The target was a DUF4177 domain-containing protein from Actinomycetota.

Target sequence: MQRYTYKVVEVREKLLGGKMSGDKLEKLLNDHAEDGWQLKAITSAEVKGRVGPGGVDGLLVTFERPVQ

Starting minibinder: EKEDEFDDDEDVTTYEFTIEVDGNVITFTIRRISGGGATYVYRFKLPKPNGGNDTDLFLKLAILFAKKIAKLDDDDSPELDQADFNEILKEAQQ

Predicted complex (target, then binder):
């Protein structure tokens, strides 16, 4: 049996803009690295919007942590 | 009022995927960490027994699976069947 753990963080476009976006993304990456998560991919994607139906632009930030 | 100066939970949704392969069965355990929290378990058959060392495949499966559920409403469980998985697998293997 093989077992792998991934964490996918869905970040909406609103968070990507401005100074707050940069600070929050940096903190996201560093906090996960401290917990042993390795950044593997950042992928553009349409994600569910906060208001109303339909999607908005966003990122999927994918981390991997091997689990024995 | 509490400190919610953090990345508003409404702007970030986190999913934790555990992928387990046992013979020709792959199991996805998906935990939605933000919001109300939910855990979903999906089991699919692999077309051939797993060789046991393809981490690139598992990464691609996690990304493609997440893309499918990122478009869905939070209240809807993603209903994925074997055919949906087979398409995801084929794309991940290409």
């Amino acid at each position: 049996m093989q077992r792998y753990t991934y964490k996918v963080v869905e970040v909406r476009e609103k968070l990507l803009g401005g100074k707050m976006s940069g600070d929050k993304l940096e903190k996201l990456l560093n906090d996960h690295a401290e917990d042993g998560w390795q950044l593997k991919a950042i992928t553009s994607a349409e994600v569910k919007g906060r208001v109303g139906p339909g999607g908005v632009d966003g990122l999927l930030v994918t981390f991997e942590r091997p689990v024995q | 009022e509490k400190e919610d100066e953090f990345d508003d939970d409404e702007d970030v949704t986190t999913y934790e995927f555990t992928i387990e392969v046992d013979g020709n069965v792959i199991t996805f355990t998906i935990r939605r960490i933000s919001g109300g929290g939910a855990t979903y378990v999906y089991r699919f058959k692999l077309p051939k027994p797993n060789g046991g060392n393809d981490t690139d495949l598992f990464l691609k499966l996690a990304i493609l699976f997440a893309k499918k559920i990122a478009k869905l409403d939070d209240d809807d469980s993603p209903e994925l069947d074997q055919a949906d998985f087979n398409e995801i697998l084929k794309e991940a293997q290409q």

All structures and binding effects described here were computed, not observed in an experiment.

## Mutant 1: I19L, V21I, A70E

The I19L, V21I and A70E substitutions reduced predicted affinity relative to the parent, here the starting design. Binder I19 and V21 had made backbone hydrogen bonds with target Y4 and Q2, while A70, in binder helix 2, lay against target V47 and bonded to the K48 backbone. The mutant could not be placed reliably on the target. A charged glutamate may have fitted poorly in the alanine's place, but no mutation was tested separately.

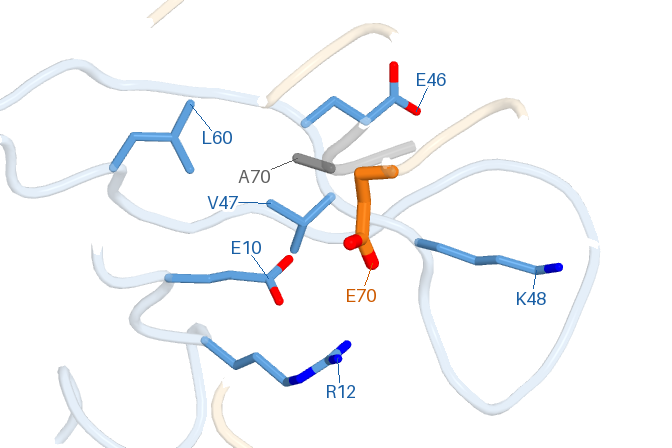
Binder A70E, with the old side chain in gray, the new one in orange, and target E10, R12, E46, V47, K48 and L60 in blue. Dashes in these pictures mark polar contacts in a single prediction; the description keeps to bonds found in a majority of the models.

## Mutant 2: E10Q

The computed effect of binder E10Q on binding was essentially null. This loop glutamate had formed a salt bridge with target R50 and a backbone hydrogen bond to target R12, and glutamine only grazed both. The charge pair was apparently worth little, as is common for exposed salt bridges. The parent was kept.

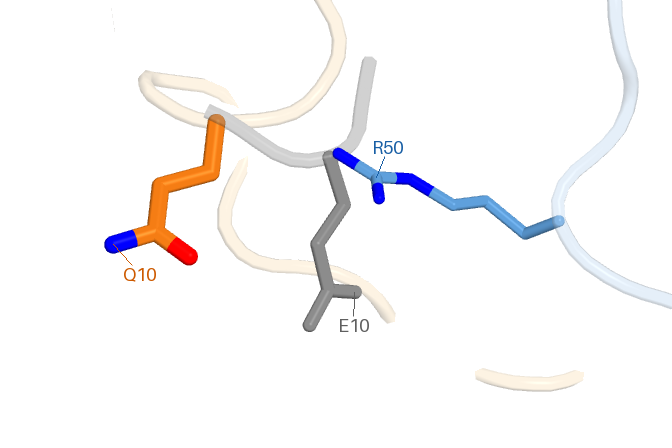
Binder E10Q beside target R50.

## Mutant 3: D8F, E10D

D8F and E10D in the binder left modelled binding about as it was. In helix 1, D8 had hardly reached target K24, whereas phenylalanine rested on target K27 and L28. Binder D10 lost the salt bridge to target R50 and made a backbone hydrogen bond there instead. These changes may have cancelled or simply been minor, and neither was retained.

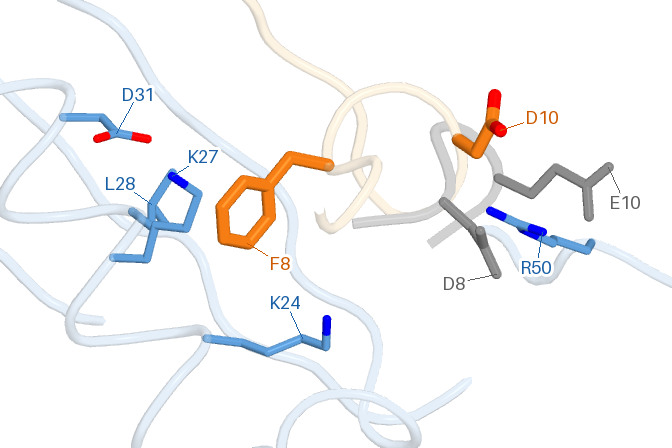
Binder E10D and D8F with target K24, K27, L28, D31 and R50.

## Mutant 4: D7N, D8Y

Predicted binding after D7N and D8Y was about the same. Binder position 7 had no lasting contact either way. Y8 leaned on target L28 and hydrogen-bonded to its backbone, and binder F6 picked up target K24. Again an aromatic ring reached this target helix without evident benefit, and the parent stayed.

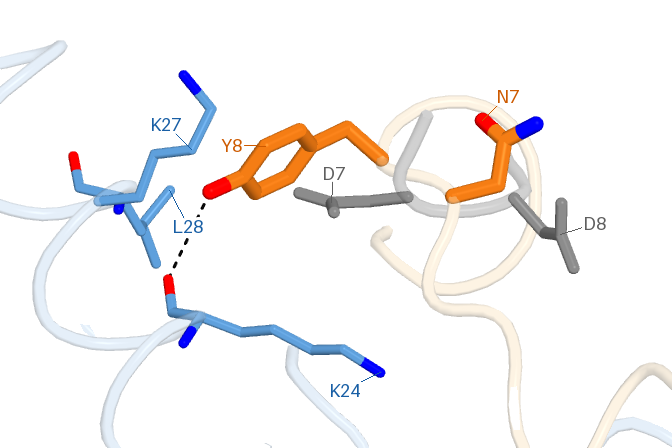
Binder D8Y and D7N near target K24, K27 and L28, with the old binder overlaid on the new pose.

## Mutant 5: D73A

It would seem that D73A left predicted affinity higher, and this mutant became the parent. The binder loop residue only brushed target K48 before and after, so its own contacts did not explain the gain. The effect may have been indirect: binder Y15 gained packing against target V8 and a hydrogen bond to target E10, and binder E20 reached target M1, although binder D11 lost its backbone pairing with target R12.

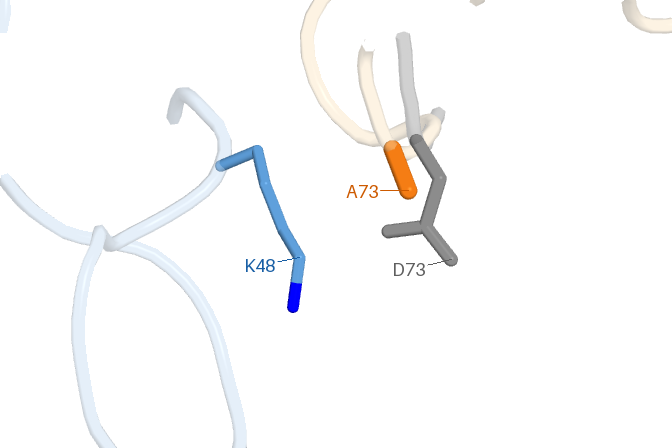
Binder D73A beside target K48.

## Mutant 6: Y15K, I19Y, L59P

The Y15K, I19Y and L59P substitutions sharply reduced predicted affinity and were dropped. On binder strand 1, Y15 and I19 had paired with the backbone of target V8 and Y4, while L59 in helix 2 covered target Y6, K40 and T62. No trustworthy pose emerged for the mutant. Losing the ring at 15 and putting proline in a helix were both plausible causes.

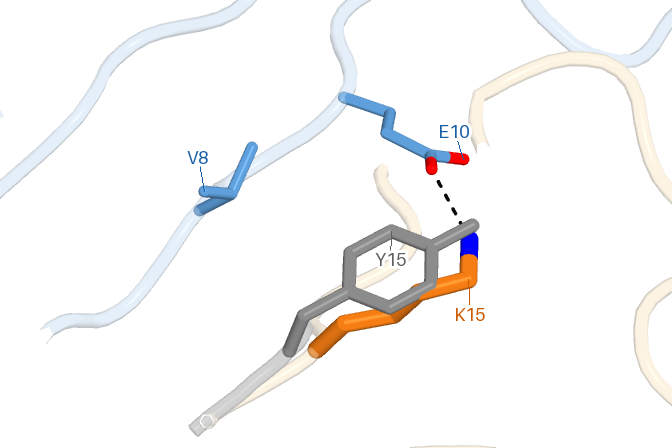
Binder Y15K with target V8 and E10.

## Mutant 7: E3A

For E3A, the predicted effect on binding was neutral. Neither glutamate nor alanine held a stable target contact from this spot in binder helix 1, so there was presumably little to lose. The parent was unchanged.

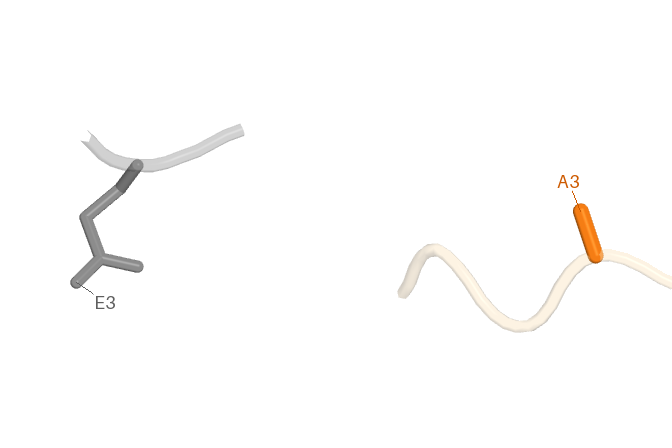
Binder E3A, with the old binder overlaid on the new pose and no target residue close enough to draw.

## Mutant 8: D8E, A73I

D8E and A73I in the binder made no clear difference to computed binding and were not kept. In this parent, D8 had formed salt bridges with target K14 and R50, which glutamate failed to maintain. Isoleucine lost the alanine's glancing contact with target K48. Neither position appeared to be an anchor.

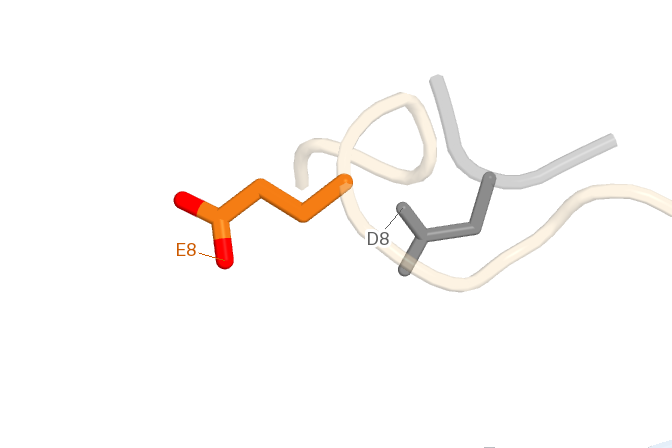
Binder D8E, with the old binder superimposed on the new pose and no target residue within drawing range.

## Mutant 9: L59F, A73G

Modelled binding after L59F and A73G was weaker, so the parent stayed. Binder F59 still met target Y6 and K40 but lost T62, and binder Y15 and V21 stopped packing against target V8 and Y4. G73 still skimmed target K48. The rigid ring may have fitted less well than leucine, or glycine may have loosened the binder loop.

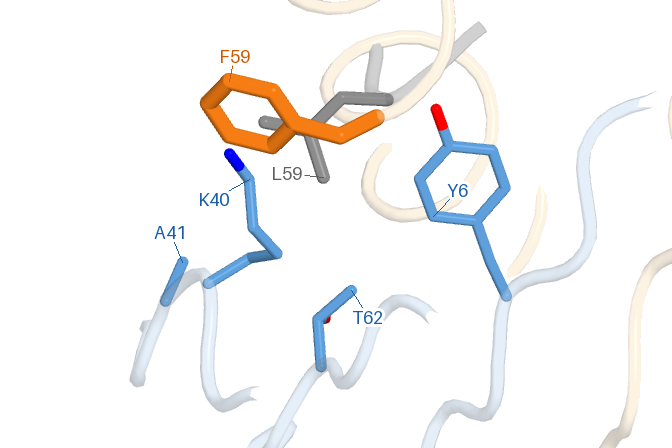
Binder L59F among target Y6, K40, A41 and T62.

## Mutant 10: V21I, F58R, L72E

V21I, F58R and L72E appeared to leave predicted affinity lower and were discarded. Binder F58 had lain against target Y4 and Y6, whereas arginine kept only Y6. Binder I21 lost the valine's contacts with target Q2 and Y4, and position 72 lost a marginal one with target K48. Binder Y15 also lost part of its grip. Poorer coverage of the target tyrosines was one possible cause.

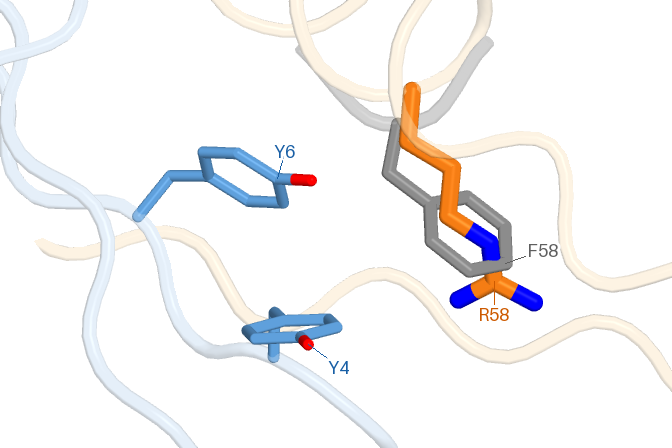
Binder F58R with target Y4 and Y6.

## Mutant 11: Y15N, L59D, K71L

The Y15N, L59D and K71L substitutions lowered computed affinity, and the parent was kept. Binder N15 preserved the hydrogen bonds to target V8 and E10 but not the ring's packing. D59 traded nonpolar contact for a hydrogen bond to target Y6 and a salt bridge with K40, close to the like-charged target E64. L71 touched target E46 and V47. The new polar contacts probably did not repay the lost packing.

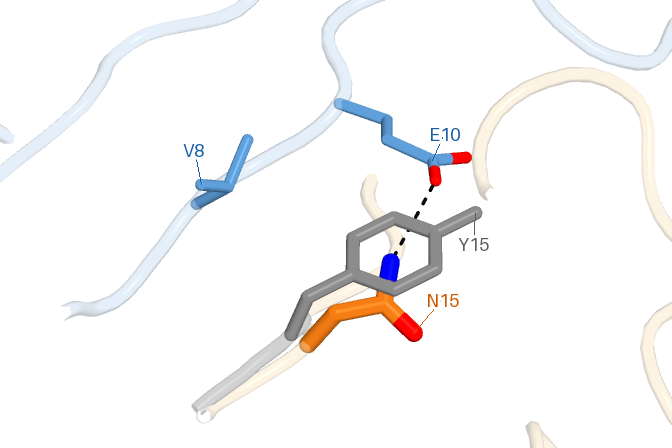
Binder Y15N with target V8 and E10.

## Mutant 12: E10P

The modelled effect of binder E10P on binding was about nil. In this parent the glutamate had no persistent contact, and proline only just reached target R50, while binder F6 gained contact with target L28. The loop seemed to tolerate a stiffer backbone, but the parent stayed.

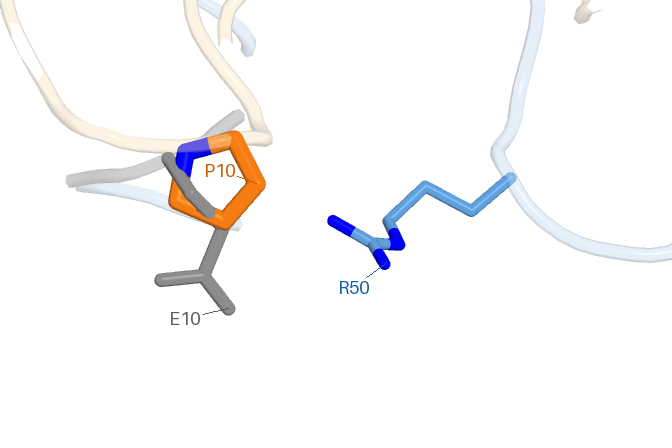
Binder E10P beside target R50.

## Mutant 13: V12R, T18L

V12R and T18L in the binder strengthened predicted binding, and both were carried forward. On strand 1, V12 had only skimmed the target, whereas arginine settled against target V9, presumably using its long aliphatic stem. L18 lay against target R3 as threonine had, and binder D22 gained contact with target M1. Better packing along the strand may have helped, though neither mutation could be credited alone.

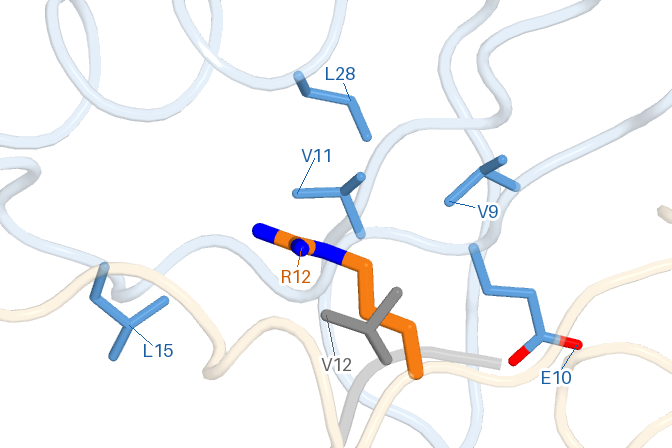
Binder V12R with target V9, E10, V11, L15 and L28.

## Mutant 14: E3A, I19E

Computed binding after E3A and I19E was stronger, making this the new parent. Binder A3 had no stable contact, and E3A alone had been neutral in an earlier parent, which pointed toward I19E. That glutamate gave up contacts with target Y4 and Y6 for a backbone hydrogen bond to target R3.

Elsewhere, binder R32 gained a salt bridge with target E10, and binder D11 and F17 gained backbone hydrogen bonds to target R50 and T5. Binder E20 and V21 lost contacts with the target's N-terminus. The benefit may have come from this wider rearrangement.

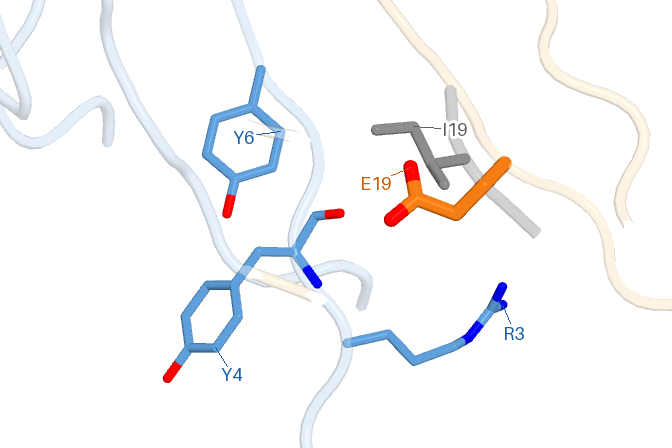
Binder I19E with target R3, Y4 and Y6.

## Mutant 15: E5S, Y15E, F17L

It would seem that E5S, Y15E and F17L left modelled affinity lower, and none was kept. Binder E15 formed a salt bridge with target K7 but lost V8 and E10. L17 lost the phenylalanine's hold on target Y6 and V8, and S5 no longer touched target S21. The pose shifted, suggesting that the two rings had helped keep the binder strand aligned.

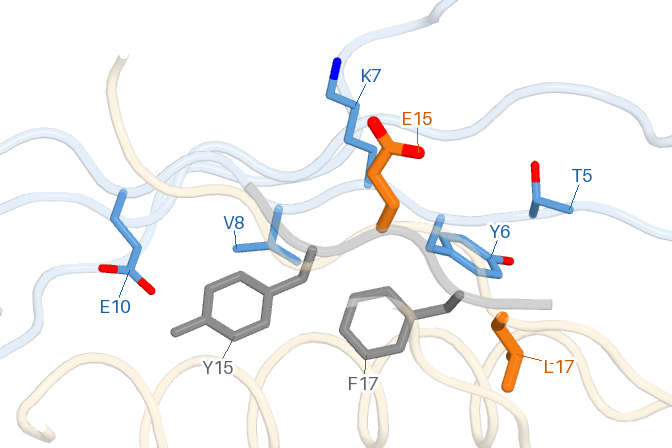
Binder Y15E and F17L along target T5, Y6, K7, V8 and E10.

## Mutant 16: E10P, A62P

The binder substitutions E10P and A62P reduced predicted affinity, so the parent stayed. P10 made no lasting contact. P62 pressed on target Y6 more than alanine had, but the salt bridges from binder R32 and D74 to target E10 and R12 disappeared. Since E10P alone had been neutral earlier, the likelier cause was proline distorting helix 2.

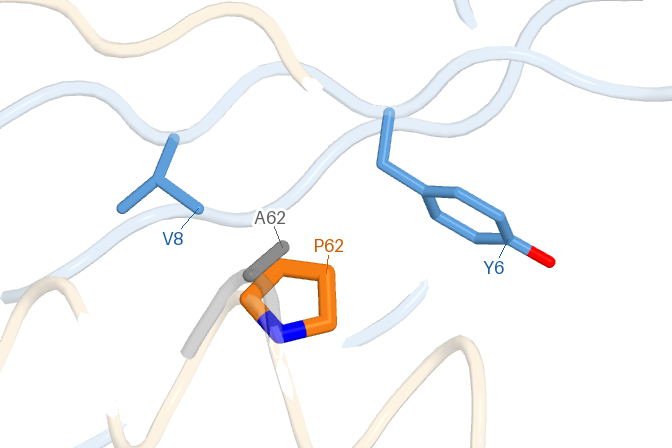
Binder A62P with target Y6 and V8.

## Mutant 17: E10P, R12V, D76P

The combined effect of binder E10P, R12V and D76P on predicted binding was favorable, and the mutant became the parent. P10 made a backbone hydrogen bond to target R50 while binder D11 lost its own. The restored V12 only grazed target V9, and P76 stayed out of the interface. Binder E1 gained a salt bridge with target R65, albeit near the like-charged target D35. The prolines may have steadied their loops, but the contacts did not single out a cause.

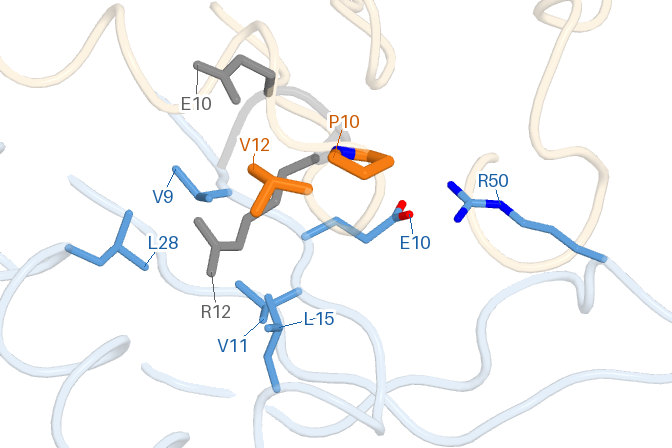
Binder R12V and E10P with target V9, E10, V11, L15, L28 and R50.

## Mutant 18: T14N, Y15R, K71Y

T14N, Y15R and K71Y in the binder greatly weakened modelled binding and were dropped. R15 formed a salt bridge with target E10 but lost both backbone pairing and packing at target V8. N14 let go of target K7, and Y71 lost the lysine's salt bridge with target E46. Binder F17 also stopped packing against target Y6, so the damage probably extended across the central strand contacts.

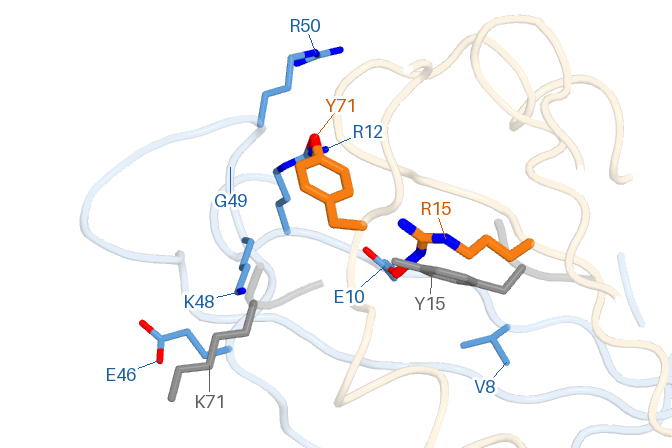
Binder Y15R and K71Y with target V8, E10, R12, E46, K48 and R50.

## Mutant 19: E1Q, E16F, V21A

Predicted binding after E1Q, E16F and V21A was much weaker, and the parent was kept. Binder Q1 lost the contacts with target D35 and R65, and nearby K2 and E5 lost theirs with target E34 and K27. Position 21 remained disengaged. Binder F16 paired with target Y6 and lay against Y6 and V8, the role F17 had played in the parent. This hinted at a slipped strand register, whose cost could not be separated from the N-terminal losses.

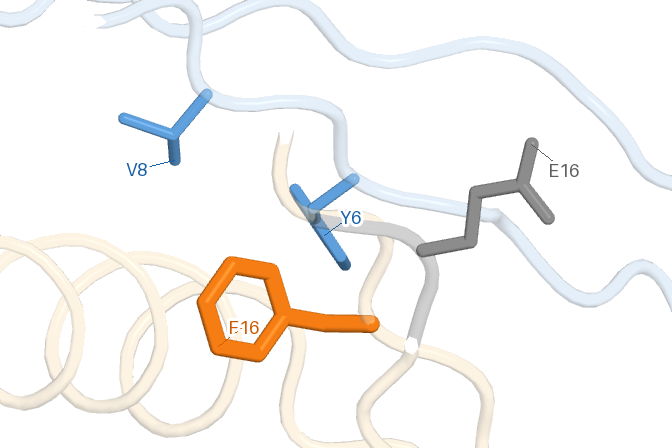
Binder E16F with target Y6 and V8, the old binder overlaid on the new pose.

## The best design and what the target favored

Mutant 17 was the best overall, with far better predicted binding than the start and a confidently modelled interface. It carried E3A, E10P, T18L, I19E, D73A and D76P.

Final sequence: EKADEFDDDPDVTTYEFLEEVDGNVITFTIRRISGGGATYVYRFKLPKPNGGNDTDLFLKLAILFAKKIAKLADDPSPELDQADFNEILKEAQQ

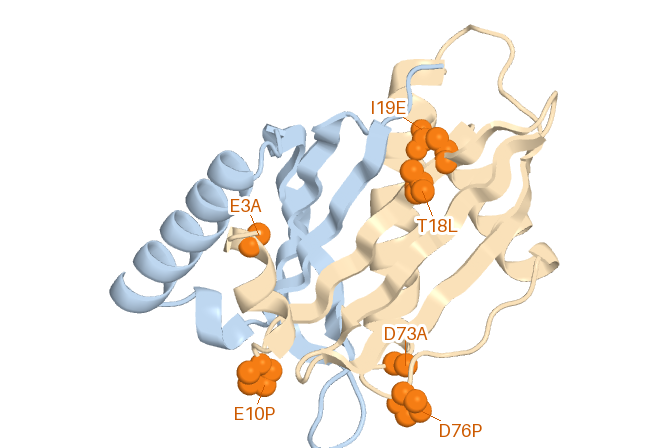
The whole final complex, with the target in pale blue, the binder in pale orange and side chains that differ from the start as orange spheres.

The predictions favored a binder strand paired with the target's backbone, through binder D11, T13, Y15 and F17 opposite target R12, E10, V8 and Y6. Aromatic rings at 15 and 17 suited the surface around target Y6 and V8, with Y15 also hydrogen-bonding to target E10. Every mutant that replaced either ring fared worse, though each carried other mutations too.

On binder helix 2, the favored set was an aromatic F58 and aliphatic L59 against target Y6, I63 against target T62, and small alanines at 66 and 70. Complementary charges lined the edges: binder K71 met target E46, binder D74 met target R12 and R50, and binder E1, E5 and D9 met target R65, K27 and K24.

Binder positions 3, 8 and 10 tolerated change, alanine was preferred to aspartate at 73, and the loops accepted proline at 10 and 76. The predictions disfavored mutants that put proline in helix 2 or polar side chains at 15, 58 or 59, even when a new salt bridge replaced the lost packing.